Interviewer: A methionine sits on a helix in the middle of this site, in a DUF4054 domain-containing protein from Bacillota. The binder is a nanobody.

The target sequence: MVYVDSTYYTNNYGGKLVKSDDFIRLSSMATAYINQITMGRITDDVIDPVKMATCAVMDELFKQEKGPEIASESAGKESRSYVASGKSNEQKLNEAARVWLASTGLLYRGLE

The starting nanobody, numbered sequentially rather than by an antibody scheme: QVQLQESGGGLVQAGGSLRLSCAASGTIFSNDFRGWYRQAPGKEREFVATIDSGGITYYADSVKGRFTISRDNAKNTVYLQMNSLKPEDTAVYYCAVIELGFSFRYYWGQGTQVTVSS

Co-folded model of the target and the binder:
Amino acid sequence: MVYVDSTYYTNNYGGKLVKSDDFIRLSSMATAYINQITMGRITDDVIDPVKMATCAVMDELFKQEKGPEIASESAGKESRSYVASGKSNEQKLNEAARVWLASTGLLYRGLE
Amino acid sequence: QVQLQESGGGLVQAGGSLRLSCAASGTIFSNDFRGWYRQAPGKEREFVATIDSGGITYYADSVKGRFTISRDNAKNTVYLQMNSLKPEDTAVYYCAVIELGFSFRYYWGQGTQVTVSS
């Protein structure tokens, strides 16, 4: 079971990256991620933020699959740069979800 | 840390078959997707097939009906049976493990070349 269908992704979220070939797979993966970070506590009163978070996670997963990440930290970076120079793939995924879920109380560790 | 070892690539004539294997070692995940992606020269990496921990499979339209993904959780290994190969299947094939959890991330193998001659 997934939180969104392709109509919601395109029309409500306005998504443009994920196409029909990738939709079912990425929506399933994004749903698994959302369920994990919310610990399965999703109820009807927060379903709209959850749907939006699912779509945002789908876009991020799509980007991560498209090839070797270009080393964005090459310009001016020096120290323990993975922390200072750019976000890890895991941080990007979390932040995509947090845009929509941070105020819902579903992310218990929202004090990050 | 996860390490991925791909095998089974090579040169094959059009219409032929190959079977790819990817053994994972290190941390074992209770909930993950395992899969295969491919990258031809000058193109972005593209999805080929994945299988989740419950055995649900997903395929790109271009390979549906010709490729079969399976997994053996006891051996921590994912397989891709590739039948009816076409020259357009020529690519480097990458094994992936997609951890489903708080750290949710992709782990990638180094890739194995598949070349399909006409």

How do they meet?

Designer: Every structure and outcome here is a model's prediction, not a measurement. That methionine, target M29, touches binder F33 in CDR1 and I98 and Y106 in CDR3. Binder Y58, in CDR2, lies against target I24, R25 and S28. Swaps always refer to the binder.

Interviewer: What happens with F33->N, plus G101->Y and Y106->V in CDR3?

Designer: The variant ranks far worse, with no reliable pose to inspect. It gives up both rings around target M29, and Y106's hydrogen bond to target E65, but the blame can't be divided.

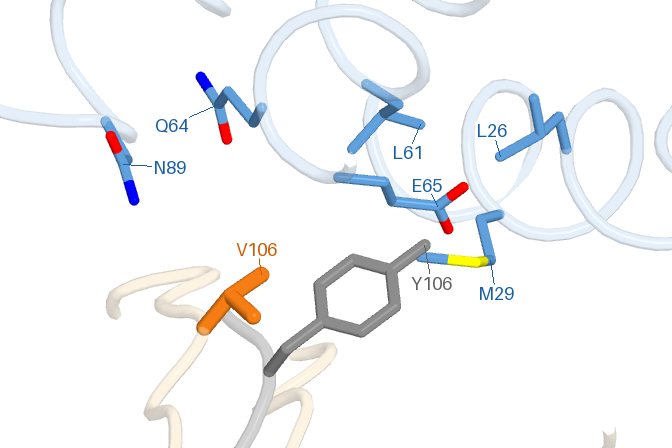
Y106->V near target M29, L61 and E65, with the old side chain gray, the new one orange and target residues blue. Throughout, dashed lines are the polar contacts of just the one model drawn; the discussion ignores those that don't recur across predictions.

Interviewer: And L100->I, F102->L and Y106->W, all in CDR3?

Designer: Far better, and this becomes the current lead. W106 stays against target M29 and E65, while its hydrogen bond goes to Q64. I100 keeps the contact with target A32, and L102 is peripheral. Tryptophan's broad ring plausibly suits this surface, though no swap is isolated.

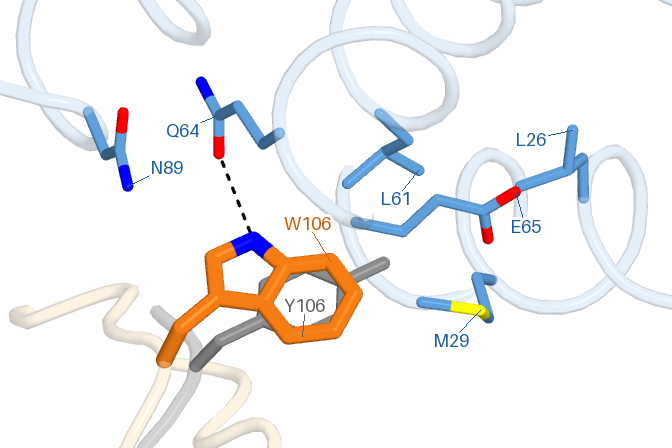
Y106->W with target M29, Q64 and E65.

Interviewer: S103->N in CDR3, with W106->R?

Designer: That ranks far worse. Position 103 still just grazes target E90, but arginine loses the ring's contact with M29 and its bond to Q64. A flexible, charged chain seems a poor substitute.

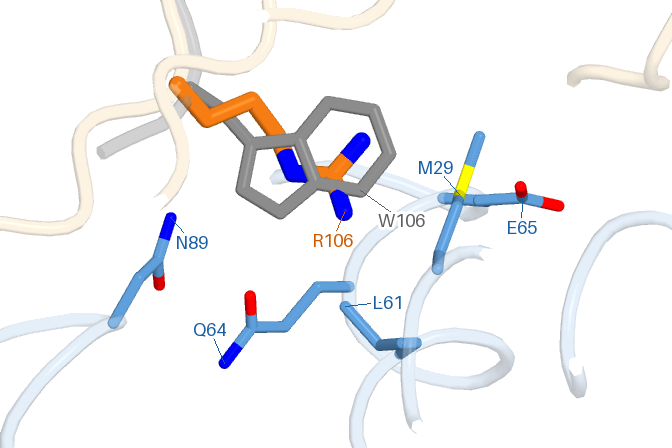
W106->R beside target M29, L61 and Q64.

Interviewer: How about Y58->G, G101->E and L102->F?

Designer: Worse than the current lead. Glycine surrenders tyrosine's packing and its hydrogen bond to target S28. E101 hardly reaches target Q36. F102 makes a backbone hydrogen bond there, but binder I100 and W106 lose contacts.

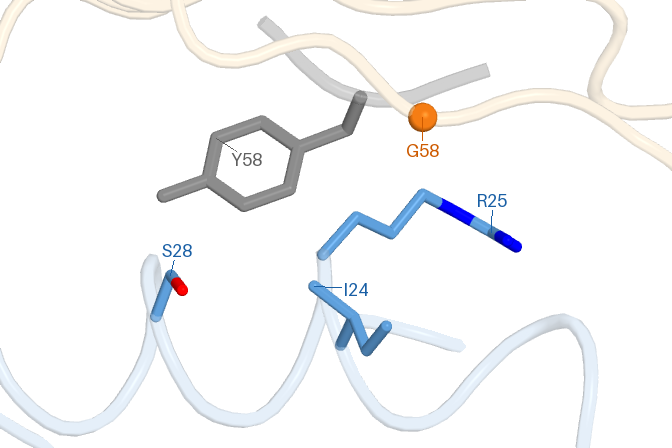
Y58->G opposite target I24, R25 and S28.

Interviewer: Y58->K, L102->Y and W106->R?

Designer: This ranks worse, and the nanobody docks differently. K58 only brushes target I24, R106 finds no lasting partner, and Y102 lands on target I42, T43 and D44. Losing both aromatics may unseat the original pose.

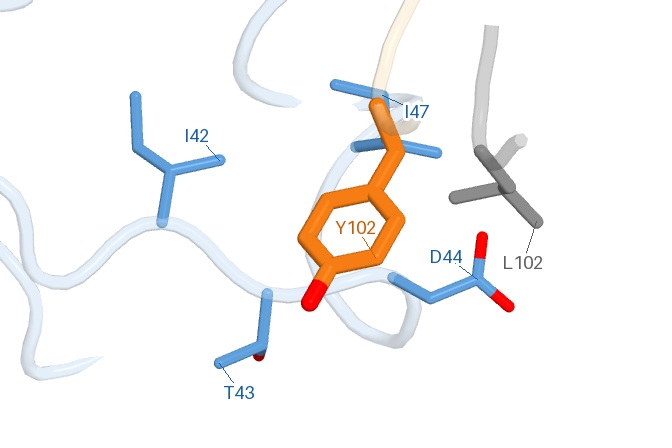
L102->Y near target I42, T43 and D44, with the old binder overlaid on the new pose.

Interviewer: I56->N in CDR2, with F104->T in CDR3?

Designer: The pair ranks better and is carried forward. Position 56 has no stable contact either way. Threonine keeps target Y33 and L93 but lets go of L61 and E90, while binder T50 gains target R25 and I100 gains Q36. Perhaps a smaller side chain lets the loop settle.

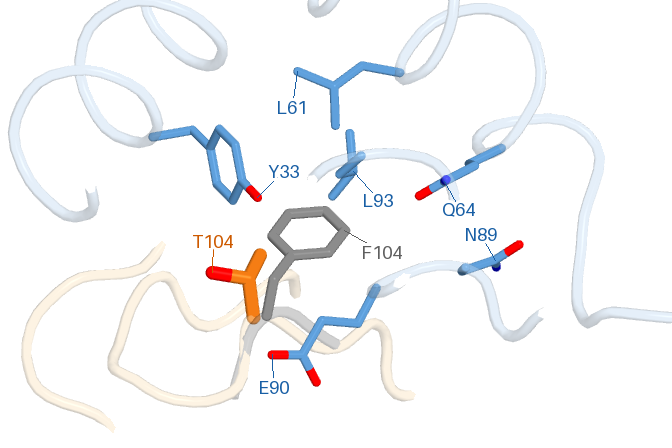
F104->T among target Y33, L61, E90 and L93.

Interviewer: T50->L and Y58->T in CDR2, with G101->N?

Designer: The ranking is worse. L50 adds contact with target M29, but T58 merely skims I24 and R25 and loses the S28 bond, probably for lack of reach. N101 remains at the edge.

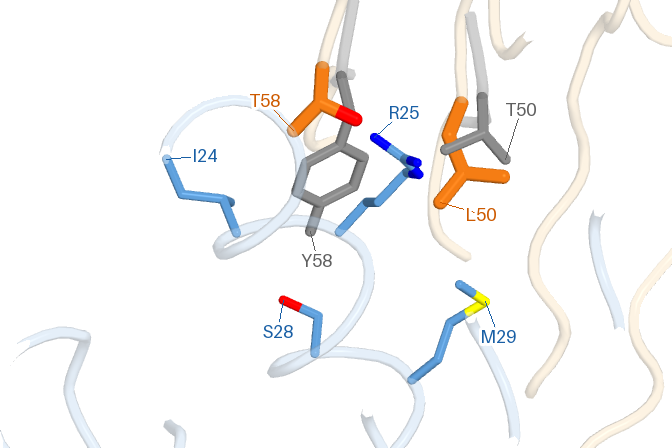
Y58->T and T50->L by target I24, R25, S28 and M29.

Interviewer: S103->D and T104->F?

Designer: They rank worse. Serine's hydrogen bond to target E90 gives way to two neighboring negative charges, which should repel. Phenylalanine regains its old contacts, but those just gained by binder T50 and I100 disappear.

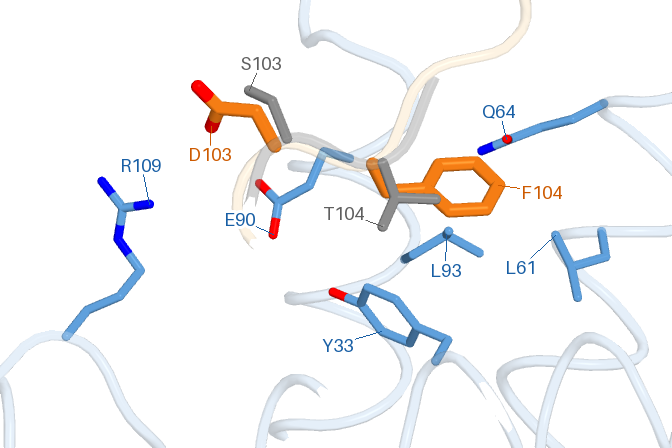
T104->F and S103->D near target Y33, L61 and E90.

Interviewer: What about I100->N, G101->D and S103->L?

Designer: Far worse. N100 makes a backbone hydrogen bond to target Q36 but leaves A32, whose methyl group likely prefers a nonpolar partner. L103 touches target E90 without serine's hydrogen bond, and D101 stays marginal.

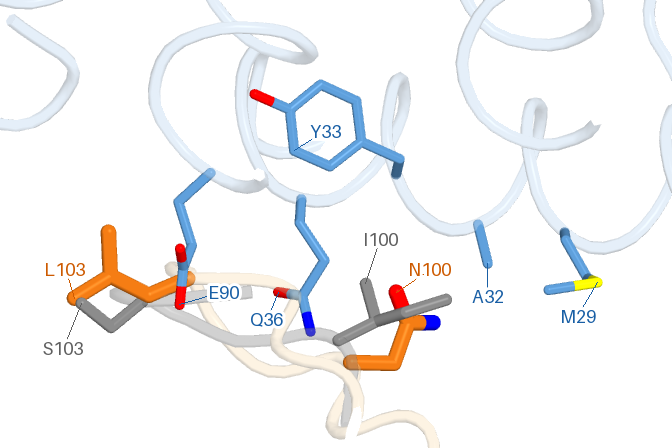
I100->N and S103->L with target A32, Q36 and E90.

Interviewer: Y58->R, I98->V and S103->W?

Designer: This variant ranks far worse, and its pose shifts. R58 still meets target I24 and R25, but loses S28 and brings positive charge beside an arginine. V98 touches target M29, and bulky W103 rests against E90 without hydrogen bonding.

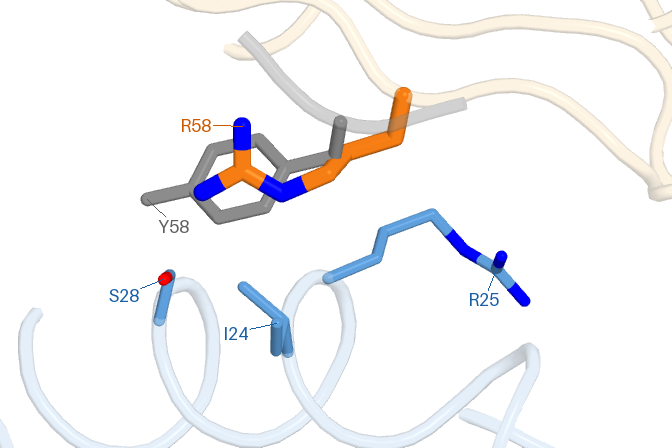
Y58->R alongside target I24, R25 and S28.

Interviewer: F29->S in CDR1, with I98->F and G101->T?

Designer: It ranks better, giving a new current lead. Isoleucine had been only grazing target M29 and L61, whereas phenylalanine presses against both and L93. Filling that hydrophobic patch is the likeliest explanation, since binder S29 has no lasting contact and T101 scarcely meets target Q36.

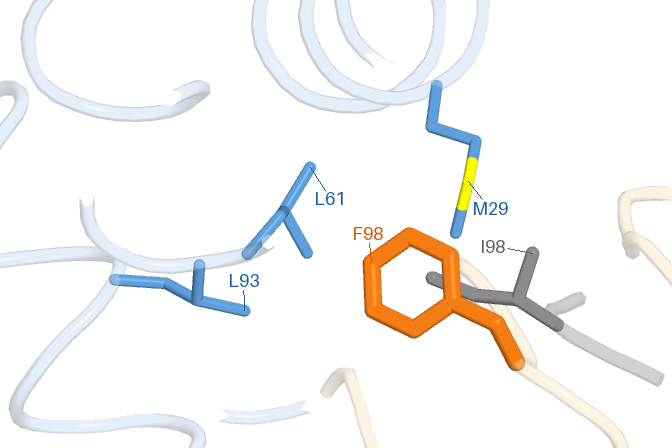
I98->F facing target M29, L61 and L93.

Interviewer: N31->Y in CDR1, with T104->R?

Designer: Worse. R104 keeps target Y33 and adds a salt bridge to E90, while Y31 only brushes A32. The contacts don't explain the drop.

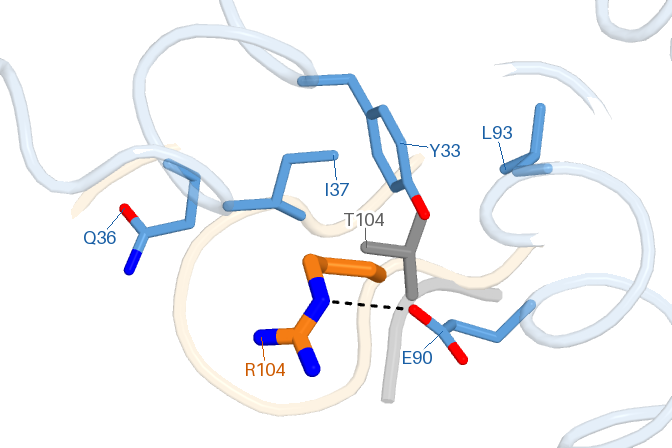
T104->R near target Y33 and E90.

Interviewer: F98->L and T101->L?

Designer: The ranking is about level, so the current lead stays. Leucine at 98 holds target M29 and L61, though not L93, suggesting that an aromatic ring is optional. L101 remains peripheral.

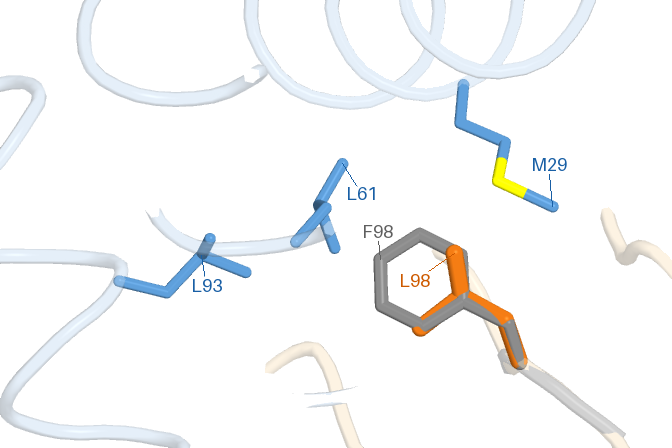
F98->L beside target M29, L61 and L93.

Interviewer: F33->G, L102->M and T104->V?

Designer: Together they rank worse. M102 adds target Q36 and I37, and V104 adds L93. But glycine abandons target S28 and M29, and binder F98 loses L61 and L93. Gains at the rim apparently don't repay losses at the center.

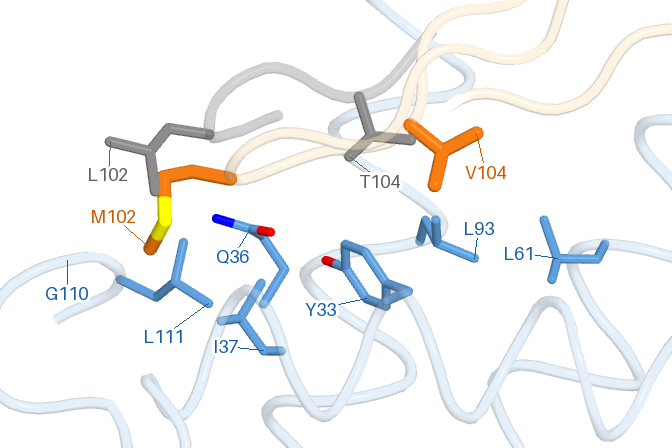
T104->V and L102->M by target Y33, Q36, I37 and L93.

Interviewer: Y58->N, with I100->L and R105->I in CDR3?

Designer: That comes out far worse, with a shifted pose. I105 reaches target N89, E90 and L93, where arginine had no stable partner, and L100 trades Q36 for Y33. N58 retains only target R25, which may outweigh the new contacts.

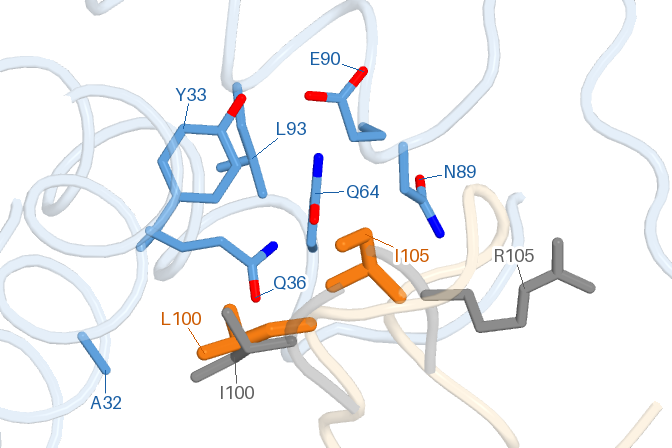
I100->L and R105->I with target A32, Y33, N89 and E90.

Interviewer: G54->Q in CDR2, with L102->P?

Designer: Essentially unchanged, and neither is kept. Position 54 stays off the target, and proline gives up only a glancing contact with target Q36, so little seems to be at stake.

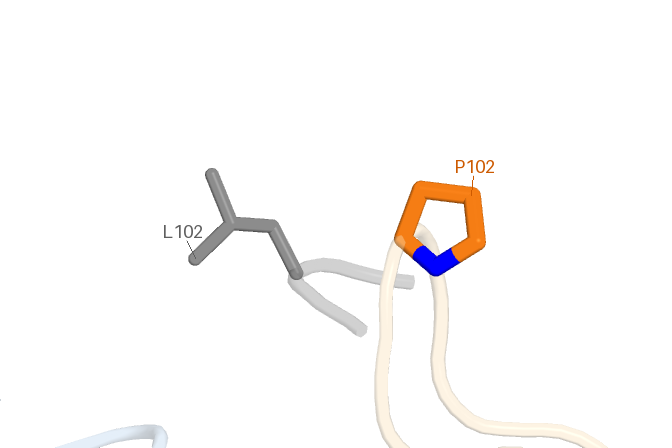
L102->P, with the old binder overlaid on the new pose and no target residue close enough to draw.

Interviewer: N31->L, L102->Y and W106->V?

Designer: These rank far worse, and the pose moves. L31 and Y102 both gain target Q36, but valine loses M29, E65 and the Q64 hydrogen bond. It is probably too small to span that surface.

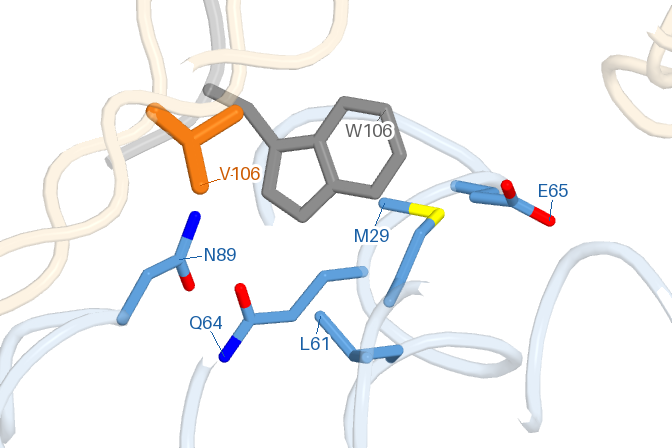
W106->V opposite target M29, Q64 and E65.

Interviewer: I100->E and S103->H?

Designer: The result is far worse. Glutamate keeps target Q36 but loses A32, as asparagine did, again suggesting a need for a nonpolar side chain. H103 only skims target S88 and E90.

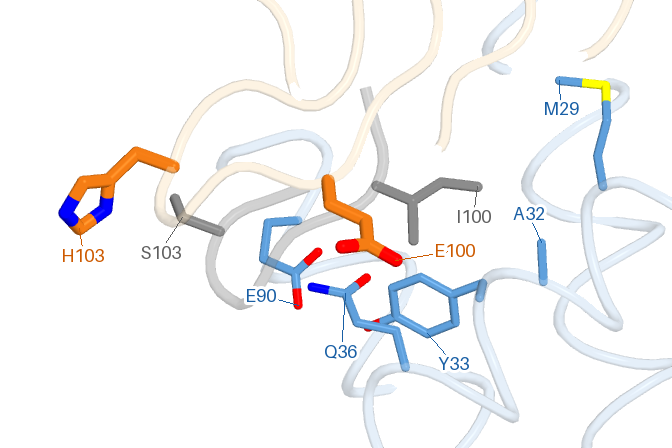
I100->E and S103->H near target A32, Q36 and E90.

Interviewer: R34->M in CDR1, with S103->N and T104->F?

Designer: It ranks worse. Position 34 stays off the target, N103 grazes target E90 as serine did, and F104 adds Q36 and I37 to Y33. The contacts offer no clear cause.

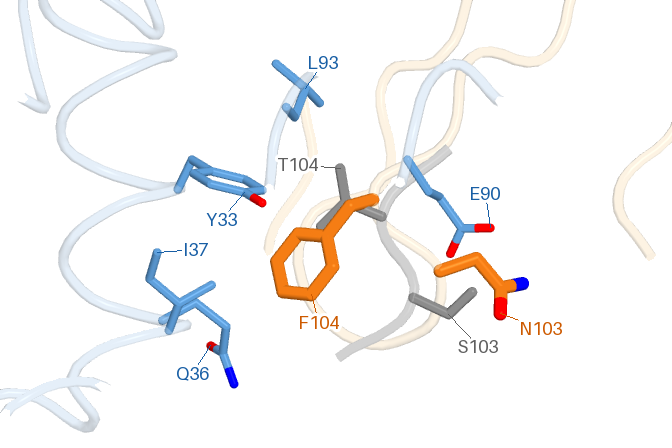
T104->F and S103->N beside target Y33, Q36, I37 and E90.

Interviewer: Which design is best overall?

Designer: The one carrying F29->S, I56->N, I98->F, L100->I, G101->T, F102->L, F104->T and Y106->W. It ranks far better than the start, with a confidently predicted interface.

Its sequence: QVQLQESGGGLVQAGGSLRLSCAASGTISSNDFRGWYRQAPGKEREFVATIDSGGNTYYADSVKGRFTISRDNAKNTVYLQMNSLKPEDTAVYYCAVFEITLSTRWYWGQGTQVTVSS

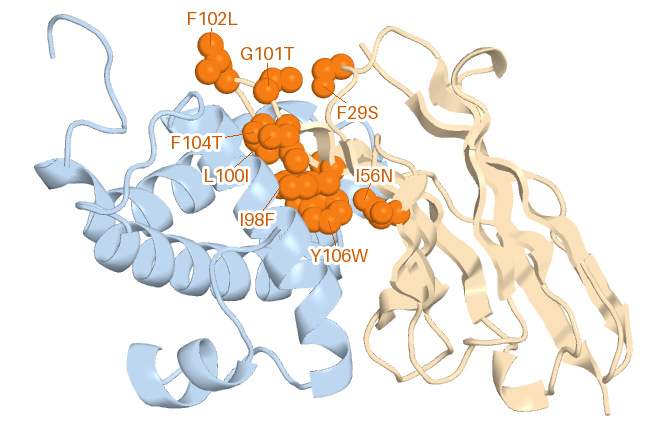
The final complex, target pale blue and binder pale orange, with changed side chains as orange spheres.

Interviewer: So what does this target want from a binder?

Designer: The predictions favor hydrophobic cover around target M29, from binder F33, phenylalanine or leucine at 98, and W106, which also hydrogen bonds to target Q64. They favor Y58 for packing against target I24 and R25 and bonding to S28, and I100 against A32 and Q36. In the framework, Y37 bonds to target E65, F47 meets R25, and R45 and W108 lie along K66 to P68.

Near target Y33 and E90, small polar S103 and T104 are preferred, while 101 and 102 look more tolerant. Because swaps came in groups, these are inferences. The predictions argue against removing the rings at 33, 58 or 106, making 100 polar, or putting bulk or negative charge at 103, even when new contacts appear elsewhere.